Scientist: How does a small protein grip a site where exposed backbone, greasy side chains and charges of both signs lie close together? The target is the HTH-type transcriptional activator Btr, and the binder is a 67-residue minibinder.

Target sequence: MKMPSYTFNSISKFHEHFGLPEPENPLFSINHNMNVNEDGNSGNIKKDEPISITNQFYAISLKNIISGELVYGRTKYDCSKGSLLFTAPGQTLTFQELVISSESYHITFHKDYLNGSSLFEKLKQYNFFNYHVNEALHLSPKEEELIKSIFQSIKMEYHNNQDEFSKDIILSHLETLLKYADRFYKRQFLNRKEINQALFTQFRTILEIYYRQNQLEEKGIPSVEWLASQLNISHRYMSDTIKAETGKTAIDQINLYLIEQAKNLLLTPNVSISETAYKLGFEYPQYFSRIFKKKVGLSPKQFIEKSQIN

Starting binder: SDDELREAFAFALRRFEEYVRKNGGSPPEEVTIIRSDEIVIIIFRFRDKNGEPLYFIKFFANERRRR

The predicted pose of the binder on its target:
């Protein structure tokens, strides 16, 4: 039951355990293909047991996974085409058995490598570092060719005796890669909408069930994290997909749903604005009133008055 | 131990042969064994039915680090 679990705080230790050459920089490495060194001593080797790896640094991997799983299964887009996977410090990947193509690239870096660069602050904007592994970016052949060329440029600079320009050049290529990943994820989200218009629809259905079960009043407004868990996807992936599909944030979509229910409740005779707010899970009725006015154009009081005059 | 490594290799080879039986492919062109204090990795380089190079990778925990 307890899966073997390993945590790597340094890129050098990670390289050692995976038989990779010593990194040329303690804060950044790039590897192409499975270049391995044999090392180690005897021990007890267990059969057919998954291994969990947790790295305390960032990673970007270009892989064609033909068979096997990294943690939490495969996406619908899992095919023979290249995939780009992003992981953040503290994320755990589980391995047991994999078949991959020989044209793999793997970048690792500590956040400290970015110190003093604009990318240090921008890194937070790239939510895909916190997606699940089955939410990887699936590249078309043209997209894969472009991404490979960027990896190759980074590799070339990494292996040239690094000088005062090298970090800035590597970071420029890295930022270009991240910007293209953003663009290609948006294409992937929109293709998902066309094939399976289900994510926003599933999101709405979960909200409807939550409301009908009286959970807004009992438990309050559901978090984006909770809704994502009901869909078995990462919070960040759901948020980005909802934004791409609808043009609005997940929070905005929750609020729009609540305001539509509020309109129906406010048309009930002898209605209380405060009771309506509490019924919809708002802790503070004045907060409800602000959101209502922002979305509807009238305060709840004005909305009731307009309805009752006629 | 050498016996446990032989057993792990035999198991990995059986899994590889099952993969090739189901999906097609060549015998291994190269076999690599990586042993560290915590992990053993067995890698078979081969070709798919179209001649494209692939790696079959099997991971094992190495209990030497237990204390």
């Amino acid at each position: 039951m307890k899966m073997p679990s390993y945590t790597f705080n340094s890129i050098s230790k990670f390289h050692e355990h995976f038989g990779l050459p010593e990194p040329e920089n303690p804060l950044f490495s790039i590897n192409h293909n499975m270049n391995v060194n044999e090392d180690g001593n005897s021990g007890n080797i267990k059969k057919d047991e998954p291994i969990s790896i947790t790295n305390q640094f960032y990673a970007i991997s270009l892989k064609n996974i033909i068979s096997g799983e990294l943690v939490y299964g495969r996406t619908k887009y899992d095919c023979s085409k290249g995939s780009l996977l992003f992981t953040a410090p503290g994320q755990t990947l589980t391995f047991q058995e994999l078949v991959i193509s020989s044209e793999s690239y793997h970048i690792t870096f500590h956040k400290d490598y970015l110190n003093g660069s604009s990318l240090f602050e921008k890194l937070k904007q790239y939510n895909f570092f916190n997606y699940h592994v089955n939410e990887a970016l699936h590249l078309s052949p043209k997209e894969e060719e472009l991404i490979k060329s960027i990896f190759q440029s980074i590799k070339m600079e990494y292996h040239n005796n690094q000088d005062e320009f090298s970090k800035d050049i590597i970071l420029s290529h890295l930022e270009t890669l991240l910007k293209y990943a953003d663009r290609f994820y948006k294409r992937q989200f929109l293709n998902r909408k066309e094939i399976n218009q289900a994510l926003f629809t599933q999101f709405r259905t979960i909200l409807e069930i939550y409301y009908r079960q009286n959970q807004l009043e009992e438990k309050g407004i559901p978090s984006v994290e909770w809704l994502a868990s009901q869909l078995n996807i990462s919070h960040r992936y759901m948020s980005d997909t909802i934004k791409a599909e609808t043009g609005k944030t997940a929070i905005d979509q929750i609020n729009l749903y609540l305001i539509e229910q509020a309109k129906n409740l406010l048309l009930t005779p002898n209605v209380s604005i405060s009771e309506t707010a509490y019924k919809l899970g708002f802790e503070y009725p004045q907060y409800f009133s602000r959101i209502f006015k922002k979305k509807v154009g009238l305060s709840p009081k004005q909305f009731i008055e307009k309805s009752q005059i006629n | 131990s050498d016996d446990e490594l032989r057993e792990a290799f035999a198991f990995a080879l059986r899994r590889f042969e099952e993969y090739v039986r189901k999906n097609g492919g060549s015998p291994p062109e190269e076999v690599t064994i990586i042993r560290s204090d915590e992990i053993v990795i067995i890698i078979f380089r081969f070709r798919d039915k179209n001649g494209e190079p692939l790696y079959f990778i099997k991971f094992f925990a190495n209990e030497r680090r237990r204390r």

Colleague: The structures and binding effects are all predictions, and they may be mistaken. In the starting model, the binder's third strand pairs with the target's backbone from Q96 to S102. Its first helix lies against target I45, D48 and E97, and the loop after its first strand reaches target Y6 and H17. Each mutant is compared with the incumbent, the best design so far.

Scientist: What does A8->L do in the binder's first helix?

Colleague: The mutant ranks lower. Leucine packs on target I45 as alanine does, but binder E4 loses its contacts with target N44 and the I45 backbone, and binder S1 loses its hydrogen bond to target G43. New packing elsewhere does not compensate. The larger side chain probably nudges the start of the helix away from this target loop.

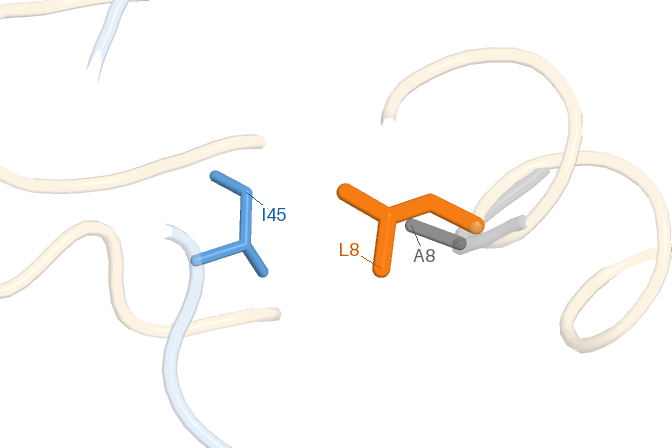
A8->L beside target I45, with the old side chain gray, the new one orange and target residues blue. Each close-up shows one of several predicted models, with close polar atoms joined by dashes; a bond that most other predictions lack is treated as absent in the text.

Scientist: And Y55->F, in the third strand?

Colleague: It is predicted to be harmless, with no real gain. The backbone hydrogen bond to target I100 and the packing on target S102 persist, and phenylalanine adds packing on I100. The tyrosine hydroxyl appears dispensable, so the incumbent stays.

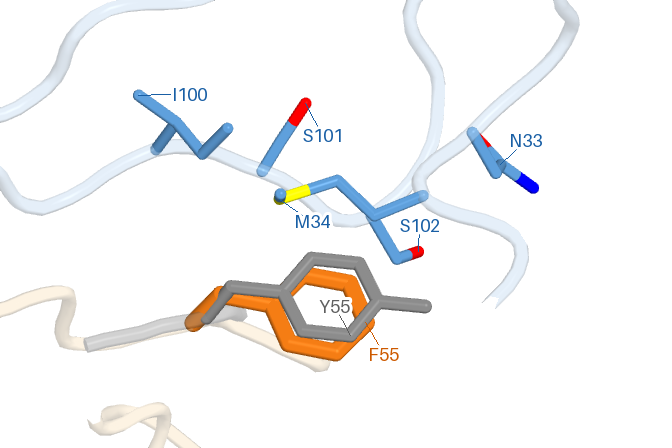
Y55->F with target N33, M34, I100, S101 and S102.

Scientist: What about making the helix more polar with L5->Q?

Colleague: Predicted affinity is about the same. Glutamine rests on target I45 as leucine does, perhaps using the methylene groups beneath its amide. The position accepts some polarity, but the substitution is not kept.

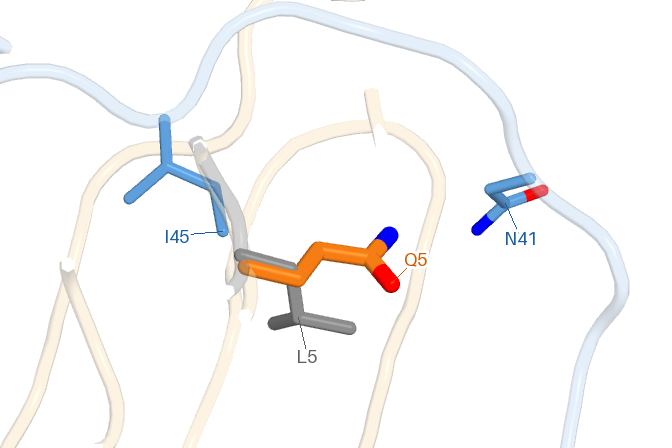
L5->Q with target N41 and I45.

Scientist: Does R66->W, near the binder's C terminus, matter?

Colleague: The ranking hardly moves. Neither arginine nor tryptophan holds a steady contact with the target, so the new ring has no evident partner. The incumbent is unchanged.

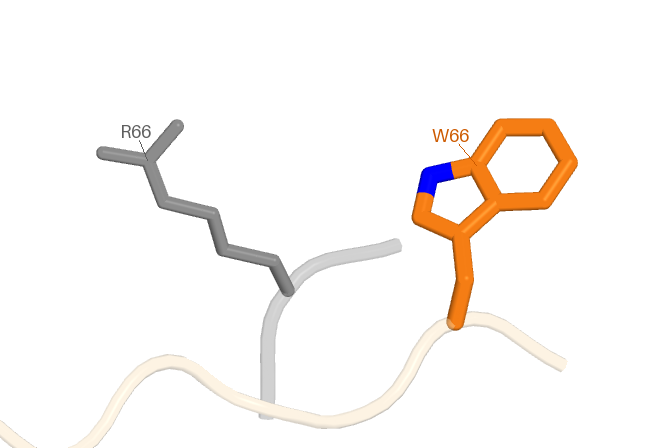
R66->W, with the old binder laid onto the new pose and no target residue near enough to draw.

Scientist: How does K58->R fare in the third strand?

Colleague: The modelled interaction gets stronger, and this mutant becomes the incumbent. Both side chains form salt bridges with target D48 and E97. Lysine hydrogen-bonds to the backbone of target Q96, whereas arginine bonds to the backbone of target K47 and packs on Q96. Binder E7 also gains a salt bridge with K47. Arginine's broad guanidinium group can donate hydrogen bonds in several directions, which plausibly helps it tie the target's loop and strand together.

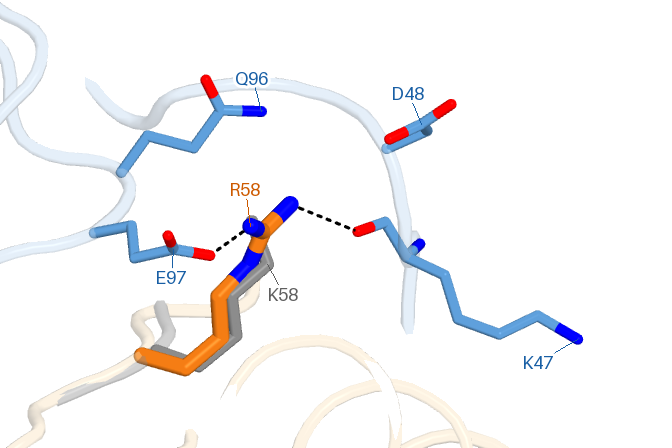
K58->R among target K47, D48, Q96 and E97.

Scientist: What happens with E38->L, in the loop between the binder's first and second strands?

Colleague: Predicted affinity increases, so leucine is carried forward along with R58. The backbone hydrogen bond to target Y6 remains, as does packing on target Y6 and H17, and leucine also reaches target F8. Nearby, binder S36 gains a hydrogen bond to H17. This patch of rings seems to suit a hydrocarbon better than a carboxylate, which is costly to strip of water.

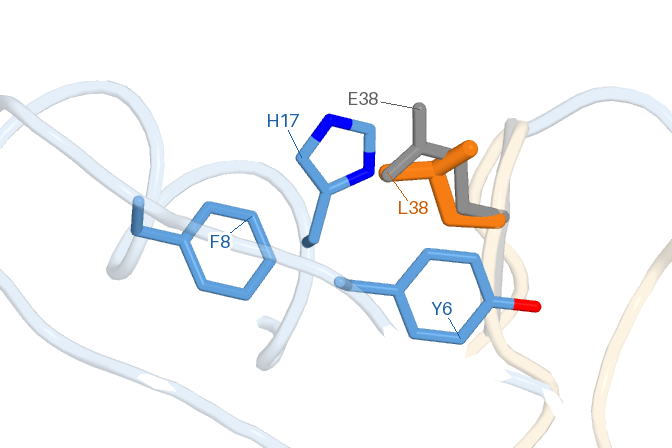
E38->L against target Y6, F8 and H17.

Scientist: Back in the helix, what does R15->M do?

Colleague: That substitution is predicted to be harmful. In the incumbent, arginine forms salt bridges with target E69 and E97 and packs on E97. Methionine only grazes E97. It is long and flexible too, but uncharged, so the likely cost is the missing positive partner for those acids.

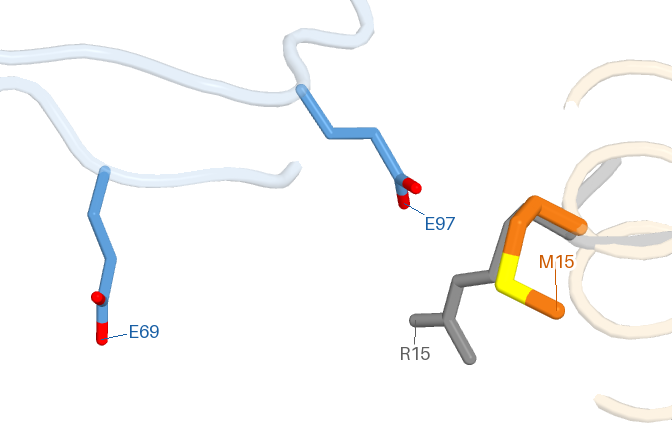
R15->M with target E69 and E97.

Scientist: And a larger ring further along that helix, Y19->W?

Colleague: Predicted binding is essentially unchanged. Tryptophan keeps tyrosine's packing on target V99, adds target I66 and hydrogen-bonds to target S67. Meanwhile, binder R35 loses a backbone hydrogen bond to target G40. The gains and the loss may cancel, and tyrosine stays.

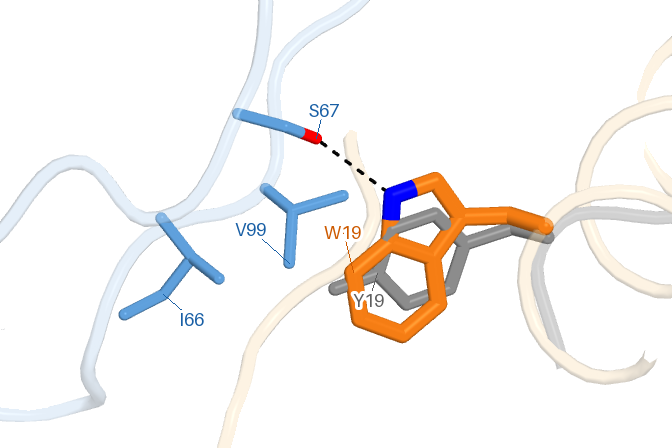
Y19->W with target I66, S67 and V99.

Scientist: What is the effect of F59->S in the third strand?

Colleague: The modelled interaction gets much weaker. Phenylalanine packs among target F18, I51, F95, Q96 and L98. Serine preserves the backbone pairing with Q96 and adds a hydrogen bond to that backbone, but its packing shrinks to I51 and F95. I infer that the ring anchors the binder in a hydrophobic pocket, which a small polar side chain leaves largely empty.

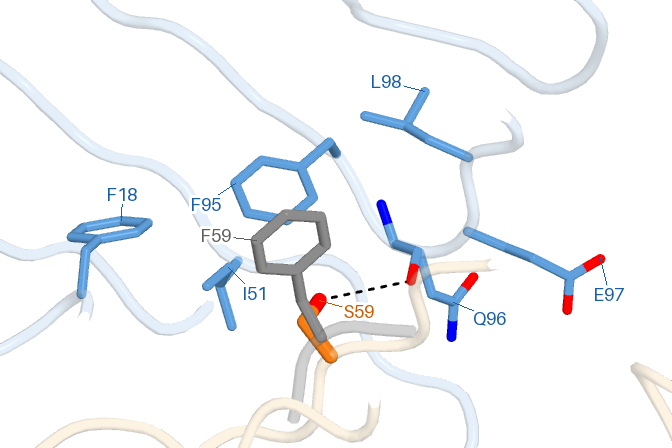
F59->S among target F18, I51, F95, Q96, E97 and L98.

Scientist: What about S1->N at the binder's N terminus?

Colleague: It ranks about level with the incumbent and is not adopted. The backbone hydrogen bond shifts from target G43 to target S42. Since the main chain makes the contact in both cases, the side chain may matter little.

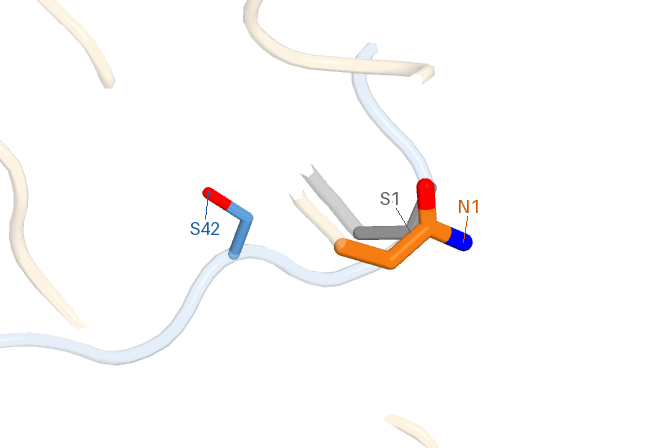
S1->N beside target S42.

Scientist: How does F11->L do in the helix?

Colleague: Predicted binding is stronger, and L11 joins L38 and R58 in the incumbent. Phenylalanine packs on target K47 and D48, while leucine packs only on K47. However, binder E4 gains a salt bridge with K47, and the backbone of binder I33 gains a hydrogen bond to target N37. Leucine may support the lysine's hydrocarbon stem while leaving its charged tip better placed to meet the helix's glutamates.

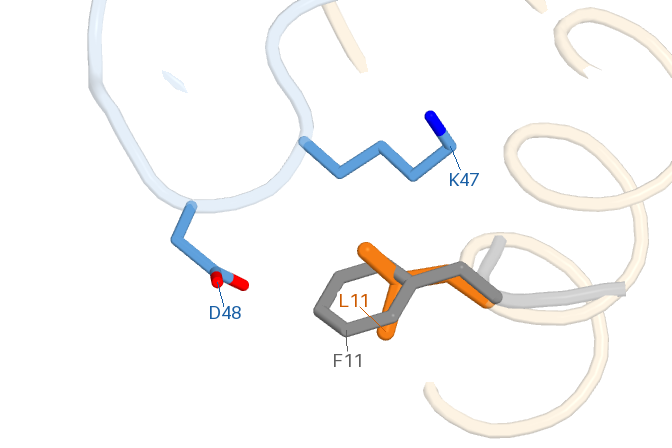
F11->L with target K47 and D48.

Scientist: What if the loop takes L38->P?

Colleague: Predicted affinity decreases sharply. Proline retains the backbone hydrogen bond to target Y6 and the packing on target Y6 and H17, but no longer reaches target F8. The links from binder E4 to target K47 and binder I33 to target N37 also go, and contacts around binder R35 rearrange. Proline's constrained backbone may reshape the loop, on top of giving up hydrophobic contact.

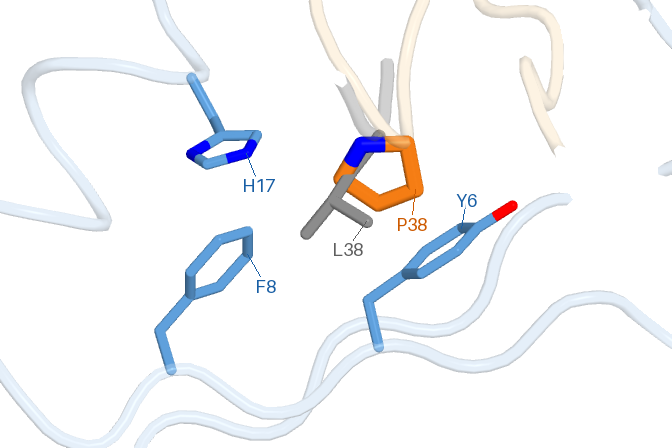
L38->P with target Y6, F8 and H17.

Scientist: And A61->V, at the end of the third strand?

Colleague: This mutant ranks lower. Alanine packs on target P4 and pairs with the backbone of target K46. Valine keeps both interactions and adds packing on target K46 and I51. Yet binder E4, I33 and R35 lose polar links to target K47, N37 and S42, respectively. The extra bulk may displace the surrounding target loop.

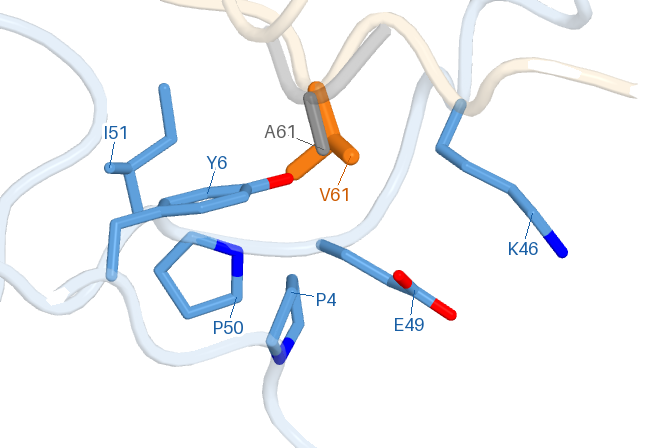
A61->V with target P4, Y6, K46, E49, P50 and I51.

Scientist: What does L11->V do in the helix?

Colleague: The modelled interaction gets weaker. Valine loses leucine's packing on target K47 and only brushes target D48. Binder E4 and E7 both lose their salt bridges to K47, although binder R58 gains one with D48. Valine is probably too short to support the lysine, and it is also less comfortable in a helix. Given the result for phenylalanine, leucine looks like a suitable middle size.

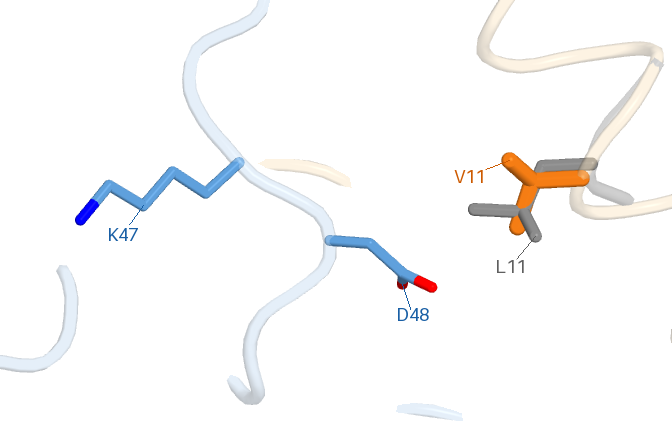
L11->V with target K47 and D48.

Scientist: How about A61->P?

Colleague: Predicted binding is weaker. Like valine, proline keeps the contact with target P4 and the backbone bond to target K46, and adds packing on K46 and target I51. Again binder E4 loses target K47 and binder I33 loses target N37, and here binder R35 loses its backbone bond to target G40. Both larger residues touch more of the target yet rank below alanine, which suggests that space is tight.

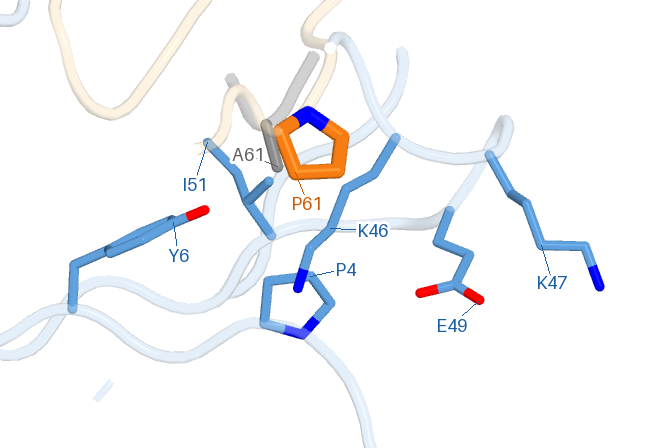
A61->P with target P4, Y6, K46, K47, E49 and I51.

Scientist: What happens when L38->E restores the starting residue?

Colleague: The reversal is predicted to be harmful. Glutamate keeps the contacts with target Y6 and H17 but drops target F8, and hydrogen bonds from binder I33 to target N37 and binder R35 to target G40 disappear. Leucine is thus favored with either phenylalanine or leucine at binder position 11. Glutamate and proline both miss F8, so that loss alone cannot explain proline's much larger penalty.

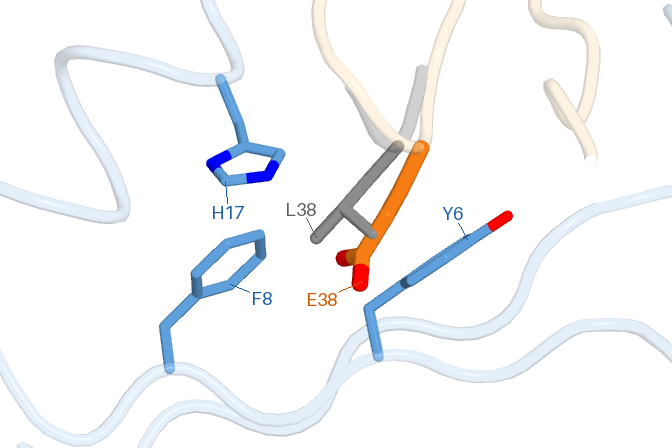
L38->E with target Y6, F8 and H17.

Scientist: And N62->L, just past the third strand?

Colleague: Predicted affinity decreases. Asparagine hydrogen-bonds to the backbone of target N41 and G43. Leucine packs on target G43 and I45 instead, and its side chain cannot make those bonds. The links from binder E4, I33 and R35 to target K47, N37 and G40 also go. The amide probably helps hold this glycine-rich target loop in place.

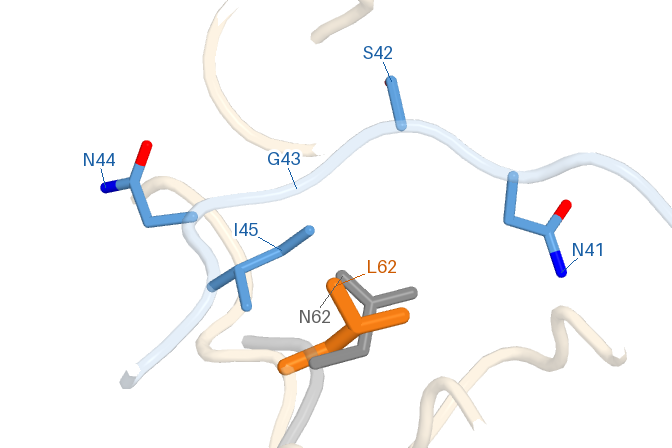
N62->L with target N41, S42, G43, N44 and I45.

Scientist: Which design comes out best overall?

Colleague: The one carrying K58->R, E38->L and F11->L. It ranks far higher than the starting binder, and its interface is predicted with confidence.

Final binder: SDDELREAFALALRRFEEYVRKNGGSPPEEVTIIRSDLIVIIIFRFRDKNGEPLYFIRFFANERRRR

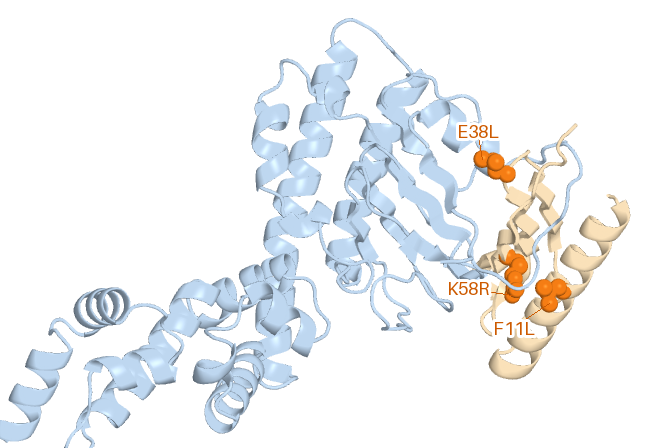
The whole final complex, with the target pale blue, the binder pale orange and the side chains that differ from the start shown as orange spheres.

Scientist: So what does this target want from a binder?

Colleague: The predictions favor a strand paired with the backbone of target Q96, L98 and I100, with a large hydrophobic side chain, binder F59, in the pocket lined by target F18, I51, F95 and L98. They favor arginine at binder positions 15 and 58, facing the acidic patch around target E97. Leucine is preferred at binder position 38, against target Y6, F8 and H17, and at binder position 11, where it rests on target K47 beside the salt bridges from binder E4 and E7.

Along the target loop from N41 to K46, the models prefer a close fit: alanine at binder positions 8 and 61, and a hydrogen-bonding asparagine at 62. Binder positions 1, 5, 19, 55 and 66 each tolerate the one substitution tried, without benefit.

The changes predicted to cost most are serine at binder position 59 and proline at 38. The models also disfavor glutamate at 38, removing the charge at 15, shortening 11 to valine, making 62 hydrophobic, and adding bulk at 8 or 61, even when that bulk brings new contacts.